Mutations in a minibinder against a Rokubacteria DUF3426 protein

The target is a DUF3426 domain-containing protein from unclassified Candidatus Rokubacteria.

Target sequence: MRARALPLALVLLVLAAGAARAQNFGGARPEERLFSIQSETARTPSGDAVVRGFVENRGDAWVTRVVLLVEGLDAAGRVVGWAYVPVGGEIGPGARDWFDARAPALGATFRVRVHSFEYLPRGGG

Starting binder sequence: DDDDDDELAAVQLRMIREELDASGPRALVRVRLPPEVVPAVLRLAAEHGLRPVEEGPDHTVVFELA

Modelled complex:
Amino acid sequence: MRARALPLALVLLVLAAGAARAQNFGGARPEERLFSIQSETARTPSGDAVVRGFVENRGDAWVTRVVLLVEGLDAAGRVVGWAYVPVGGEIGPGARDWFDARAPALGATFRVRVHSFEYLPRGGG
Amino acid sequence: DDDDDDELAAVQLRMIREELDASGPRALVRVRLPPEVVPAVLRLAAEHGLRPVEEGPDHTVVFELA
């Protein structure tokens, strides 16, 4: 767990991702602007990994049908497992909703992001 | 039920406290919580330095630093 096989690949990915994000700044996906995720990985007594935390709707409109993507990453940073985690109900502007999900079976570390959502209009304004 | 709910509530309150600590001194954090844990979260909030200031629909609670 200490000596992740990420040092070289992570450095290259971070530099490339940084450059790619700068190159794609005008085309940023809505989920990257609209949501913030606070999460942690925990272990059950049996050793199974769970991912838990809060997803925040940073926008000014209500959202619903939020589905998170939890990705298991190997030591090289490649996605080797994934799970979809629905977040029930509606999340209002500036509000946070709790999630707690079993992590994918494969992965040394886990990454959480919003996969999909729907807007829920709030009147004409 | 009770002990499991208390353990989960403590995790949630720690995360809420972390968000408020990273925000300005008058910040509010609105969260929606699993219904079964809400009583424990409300009961334990003061121990985490948090004050519930609003309870909304659908198990939504608003917190500030106590």

All structures and mutation effects described here come from computational prediction, and none has been measured.

Each step modifies the template, meaning the best design so far, initially the starting binder. The first is R30N+R32V, in the binder's first strand. Arg30 rests on target Ala95 and pairs its backbone with target Arg96. Arg32 continues the pairing with target Arg96 and Trp98, forms a salt bridge with Asp97, touches Gly89 and hydrogen bonds to the backbone of Gly88 and Glu90. The modelled interface deteriorates sharply, leaving no reliable binding pose. Both replacements are short and uncharged, so the strand probably loses its side-chain anchoring.

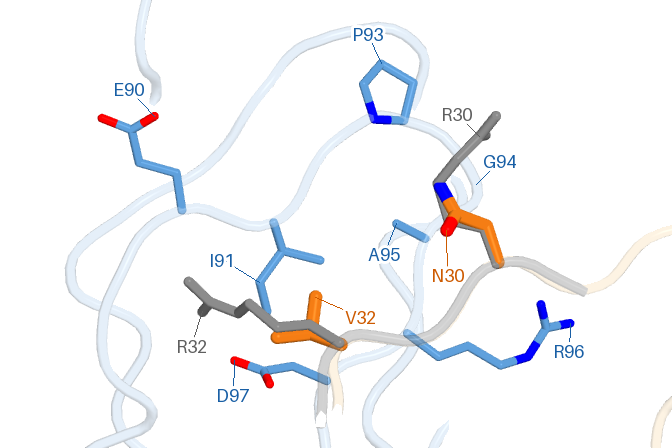
R30N+R32V overlaid on the template pose near target Ala95, Arg96 and Asp97, with old side chains gray, new ones orange and target residues blue. Each close-up shows one of several predicted models, with close polar atoms joined by dashes; the discussion ignores those that don't recur across predictions.

R32N+P34Y changes Arg32 along with Pro34, a binder loop residue lying against target Trp98. The pair is expected to reduce affinity greatly, and the binder cannot be placed with confidence. Asparagine can donate hydrogen bonds but lacks arginine's reach and charge, and tyrosine may also disturb the loop.

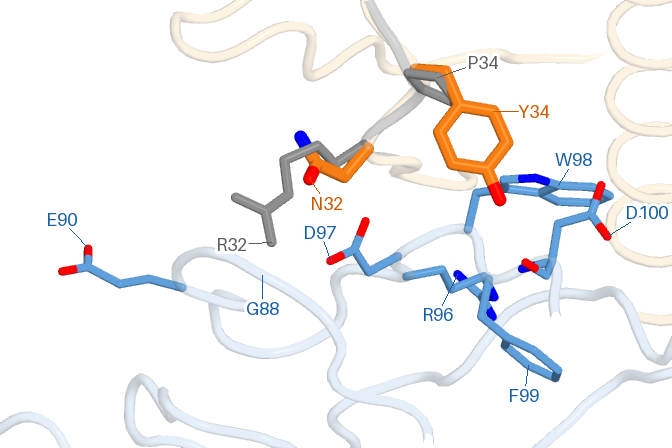
R32N+P34Y overlaid on the template pose near target Glu90, Asp97 and Trp98.

L8M+R32T alters Leu8, which meets target Trp98 from the binder's first helix, and Arg32, the partner of target Asp97. Again the modelled interface deteriorates severely and the pose is uncertain. Methionine keeps position 8 hydrophobic, so suspicion falls mainly on threonine, which suits a strand but cannot form the salt bridge.

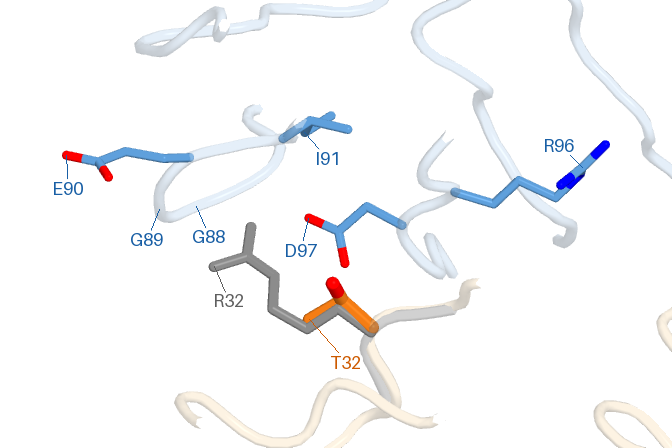
R32T overlaid on the template pose near target Gly88, Glu90 and Asp97.

A27R+R32L places an arginine at Ala27, a binder loop position with no steady target contact, and a leucine at Arg32. A large reduction in affinity is expected, with no dependable pose. Leucine can mimic arginine's hydrocarbon stem but none of its polar bonds, and a positive charge at position 27 apparently does not compensate.

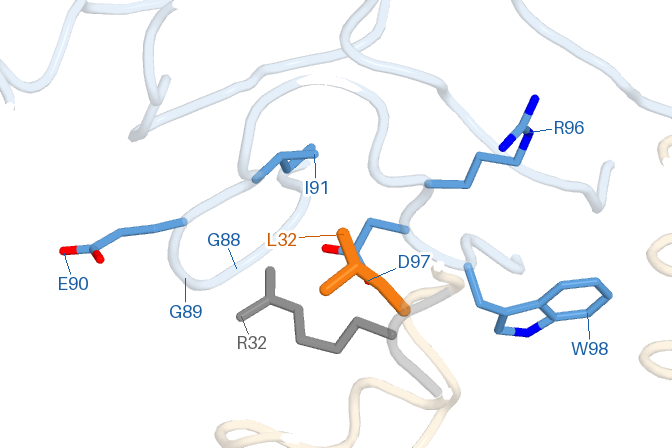
R32L overlaid on the template pose near target Gly88, Glu90 and Asp97.

E18Y+R30V replaces binder Glu18, a helix residue hydrogen bonded to target Gln38, and Arg30, which lies on target Ala95. The modelled interface deteriorates greatly, and no convincing complex emerges even with Arg32 present. Tyrosine may be too bulky beside Gln38, or valine may cover Ala95 poorly; the step cannot separate the two.

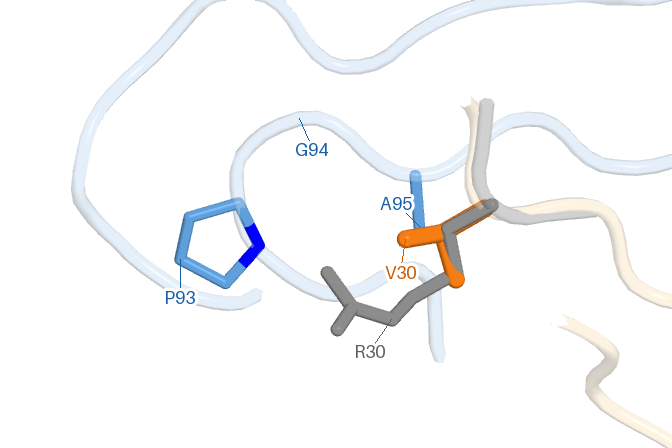
R30V overlaid on the template pose near target Pro93, Gly94 and Ala95.

E19D+P34E shortens binder Glu19, which lies against target Arg96 and forms a salt bridge with it, and replaces Pro34 beside target Trp98. This is expected to reduce affinity substantially. Yet Asp19 keeps the salt bridge and Glu34 still touches Trp98, so the contacts explain little. Losing the close fit at Arg96, or trading a rigid proline for a charge against an aromatic ring, may be responsible.

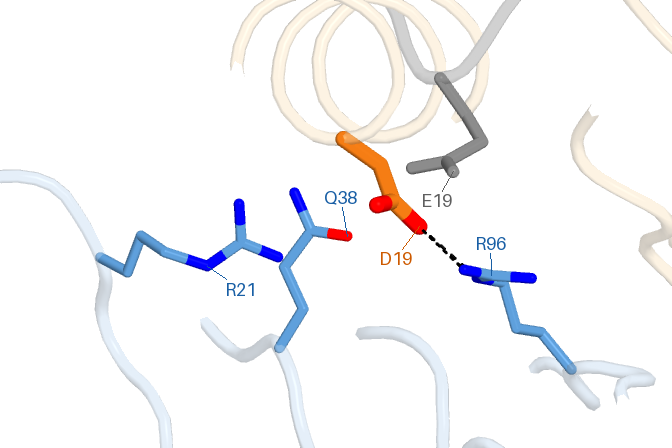
E19D with target Arg21, Gln38 and Arg96.

Q12I+E19A changes two positions in the binder helix: Gln12, which sits against target Phe54 and Trp98, and Glu19, the partner of target Arg96. The modelled interface improves, and this design becomes the template. Ile12 touches both aromatic rings, while Ala19 only grazes target Gln38 and Arg96. A hydrophobic side chain plausibly suits the rings better than an amide does, though neither mutation is tested alone. The Glu19 salt bridge is dispensable in this combination.

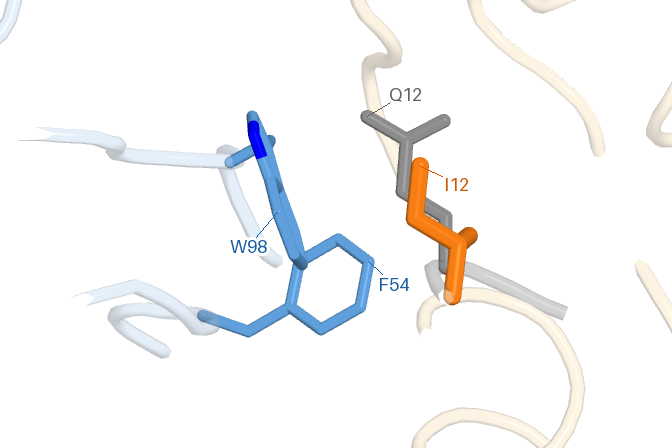
Q12I with target Phe54 and Trp98.

V29I+L33N alters binder Val29, a strand residue touching target Arg96, and Leu33, a loop residue on target Phe54. The pair is expected to reduce affinity markedly. Ile29 still meets Arg96, but Asn33 has no steady contact. Binder Ile12 also loses Phe54, Val31 loses Arg96, and Arg14 comes near the like-charged target Arg52. The polar asparagine probably loosens the hydrophobic cluster around Phe54.

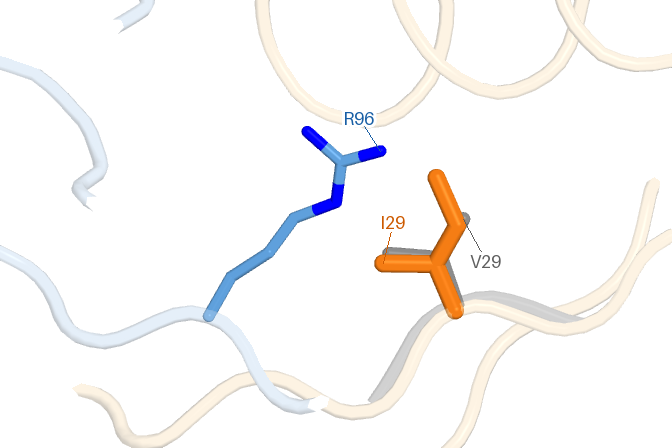
V29I with target Arg96.

R14Y+M15R changes neighbors in the binder helix. Arg14 forms a salt bridge with target Glu40. Met15 hydrogen bonds to target Gln38 through backbone and spreads over Gln38, Ser39, Glu40, Gly53, Phe54 and Trp98. The modelled interface deteriorates drastically, with no trustworthy pose. Tyrosine cannot keep the salt bridge, and arginine would put a charge into a snug site near target Arg52.

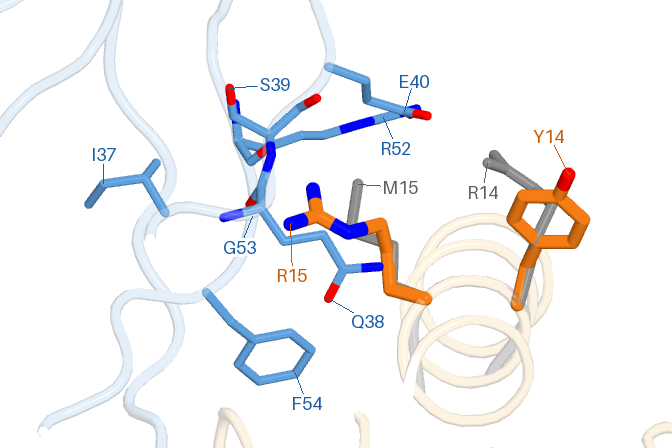
R14Y+M15R overlaid on the template pose near target Gln38, Glu40, Arg52 and Phe54.

R14K+R32Q replaces the binder arginines that pair with target Glu40 and Asp97, respectively. Affinity is expected to be much reduced. Lys14 retains its salt bridge, and Gln32 keeps the backbone pairing with target Arg96 and Trp98 and still touches Asp97. What disappears is the Asp97 salt bridge and the hydrogen bonds to target Gly88 and Glu90. This suggests that strand pairing alone is not enough and that the charged tip of Arg32 matters.

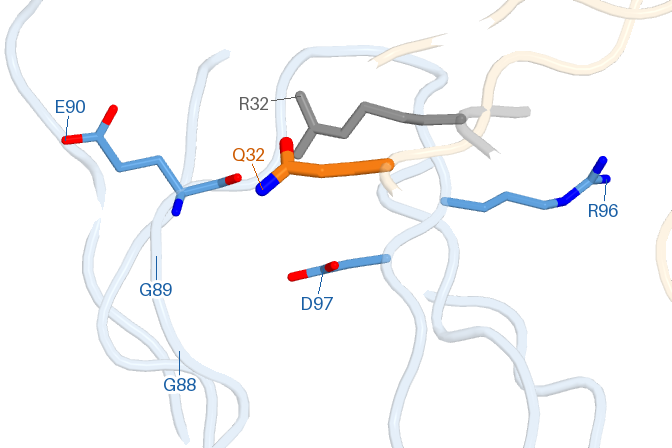
R32Q with target Gly88, Glu90, Arg96 and Asp97.

M15A+E18M changes binder Met15, which spans the target surface from Gln38 to Trp98, and Glu18, which hydrogen bonds to target Gln38. The modelled interface deteriorates steeply, and the binder's placement becomes unreliable. Alanine would leave most of the Met15 site empty, and methionine at position 18 is a poor hydrogen-bond partner.

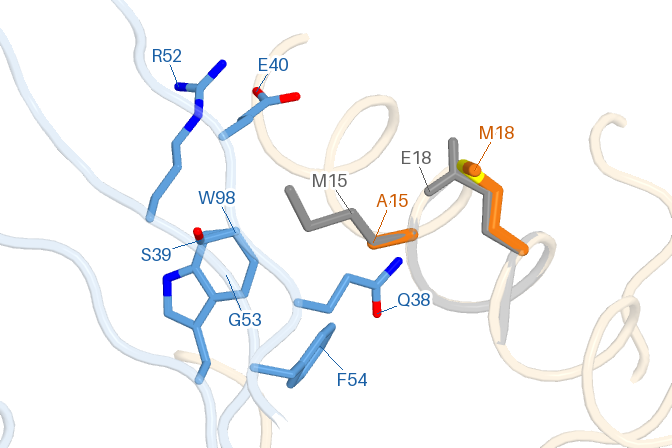
M15A+E18M overlaid on the template pose near target Gln38, Glu40, Phe54 and Trp98.

I12L+R30L puts leucine at binder Ile12, on target Phe54 and Trp98, and at Arg30, on target Ala95. The step is expected to reduce affinity. Leu30 preserves the Ala95 contact and the backbone pairing with target Arg96. Leu12 touches target Gly53 and Phe54 but not Trp98, which binder Leu8 and Met15 also lose, while Val11 gains target Glu40. The helix seems to shift off the tryptophan, suggesting that side-chain shape matters at position 12.

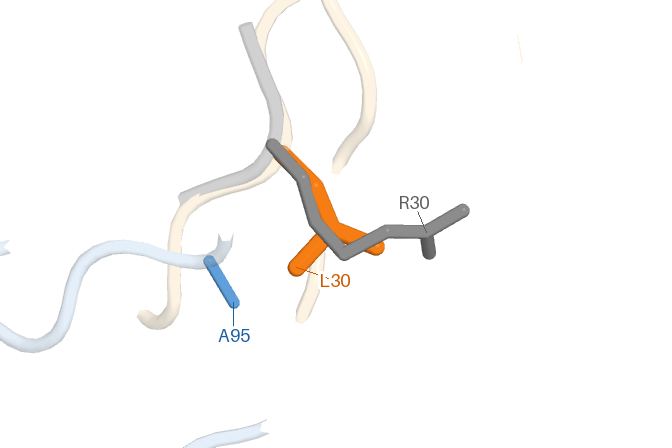
R30L with target Ala95.

I12Y+P34A changes two binder residues that touch target Trp98, with Ile12 also touching Phe54. The modelled interface deteriorates heavily and yields no credible pose. Tyrosine may be too large to fit against both rings, while alanine gives up proline's rigidity and some of its surface.

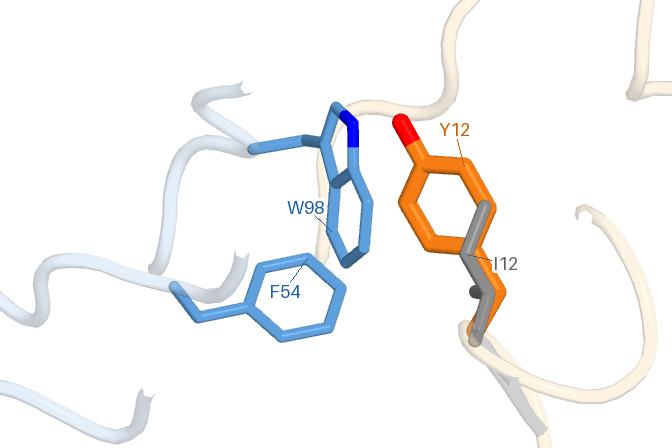
I12Y overlaid on the template pose near target Phe54 and Trp98.

V31D+D58R alters binder Val31, a strand residue against target Phe54 and Arg96, and Asp58, a loop residue without steady target contact. The pair is expected to enhance affinity and is carried forward in the template. Asp31 keeps both contacts and adds a salt bridge to Arg96, while Arg58 forms one with target Glu90. The new charge pairs apparently outweigh several costs: binder Met15 loses target Phe54, Glu18 loses its bond to Gln38, Val29 leaves Arg96, and Arg14 approaches Arg52.

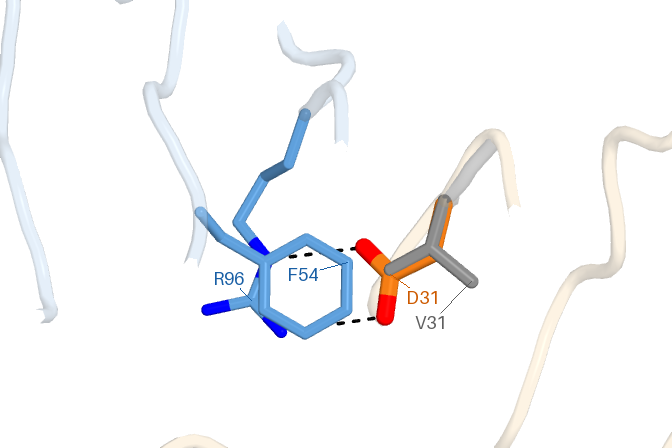
V31D with target Phe54 and Arg96.

V11D+R32F replaces binder Val11, a helix residue against target Arg52, and Arg32, now bonded to target Gly88 and Asp97 besides its strand pairing. The modelled interface deteriorates sharply, with no well-defined pose. Aspartate could in principle pair with Arg52, but it would also sit near target Glu40, and phenylalanine offers none of arginine's polar side-chain bonds.

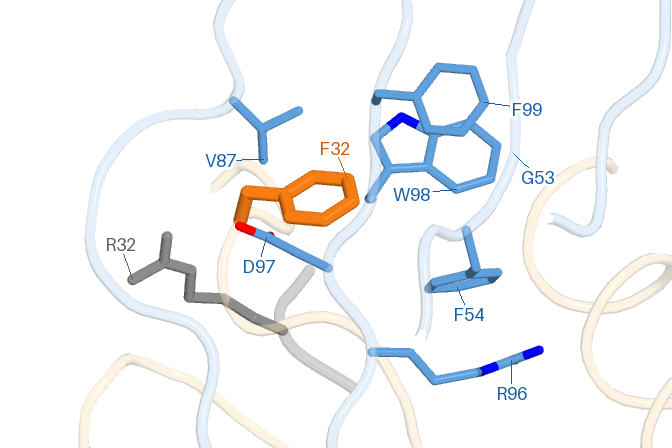
R32F overlaid on the template pose near target Arg96, Asp97 and Trp98.

I12A+D31V shrinks binder Ile12, on target Phe54 and Trp98, and restores valine at Asp31, the partner of target Arg96. A reduction in affinity is expected. Ala12 still touches both rings and Val31 touches Phe54 and Arg96, but the salt bridge is gone. Binder Met15 loses Trp98, Leu8 gains Arg52, Val11 gains Glu40 and Trp98, and Arg14 moves away from Arg52. The helix probably resettles around the smaller residue, and either that or the missing charge could account for the result.

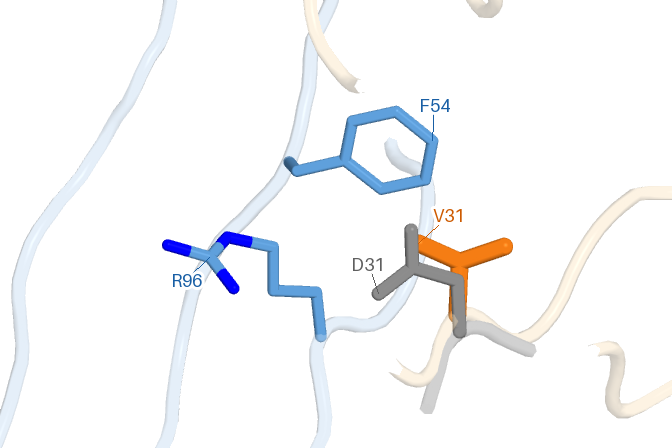
D31V with target Phe54 and Arg96, the earlier binder overlaid on the new pose.

A19G+R58M changes binder Ala19, which only brushes target Gln38 and Arg96, and Arg58, which pairs with target Glu90. The modelled interface deteriorates. Gly19 remains peripheral, and Met58 makes no steady contact. Binder Ile12 loses Phe54, Asp31 no longer lies closely against Arg96, and Val29 regains that residue. The lost Glu90 salt bridge is a likely cause, although glycine may also weaken the helix.

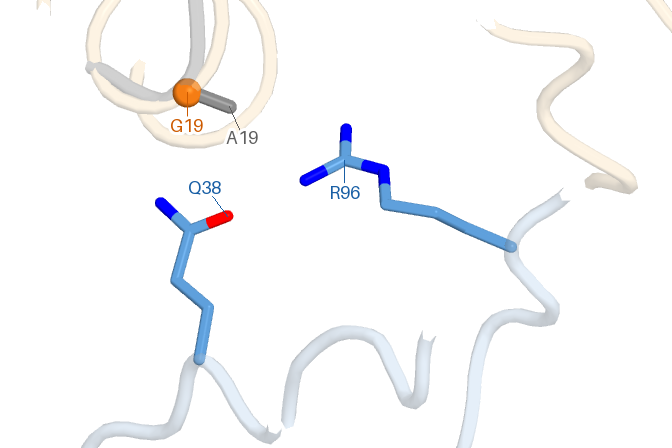
A19G with target Gln38 and Arg96, the earlier binder overlaid on the new pose.

The best design overall carries Q12I+E19A+V31D+D58R. Its interface is predicted with confidence, and its expected affinity is greatly enhanced over that of the starting binder.

Final binder sequence: DDDDDDELAAVILRMIREALDASGPRALVRDRLPPEVVPAVLRLAAEHGLRPVEEGPRHTVVFELA

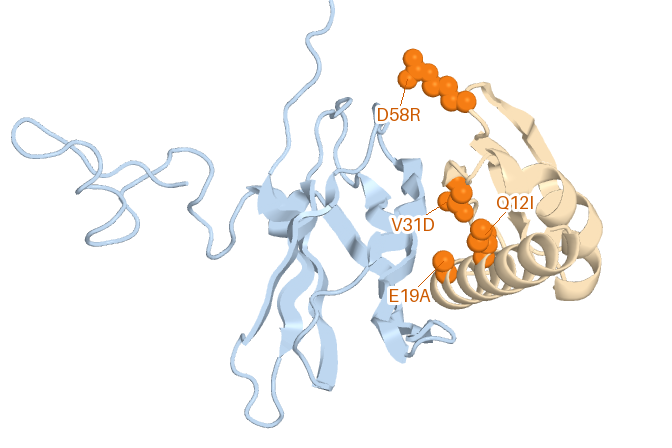
The final complex, with the target pale blue, the binder pale orange and side chains that differ from the start as orange spheres.

Against this target, the predictions favor a binder strand whose positions 30 and 32 pair with the backbone of target Arg96 and Trp98, next to hydrophobic cover for target Phe54 and Trp98. Binder Leu8, Ile12, Met15, Ile16, Leu33 and Pro34 supply that cover, with Met15 extending across target Gln38 to Glu40 and Val11 resting on Arg52. Position 12 fares best with a medium-sized, branched isoleucine, and alanine suffices at position 19. Around this core the predictions favor complementary charges: binder Arg32 for target Asp97 and the Gly88 backbone, Asp31 for Arg96, Arg58 for Glu90, and Arg14 for Glu40.

They most consistently disfavor replacing Arg32. They also weigh against a tiny or charged residue at position 15, a polar one at 33, tyrosine at 12, and the loss of Arg30 or Pro34. Because every step changes two residues, these preferences for individual positions remain inferences.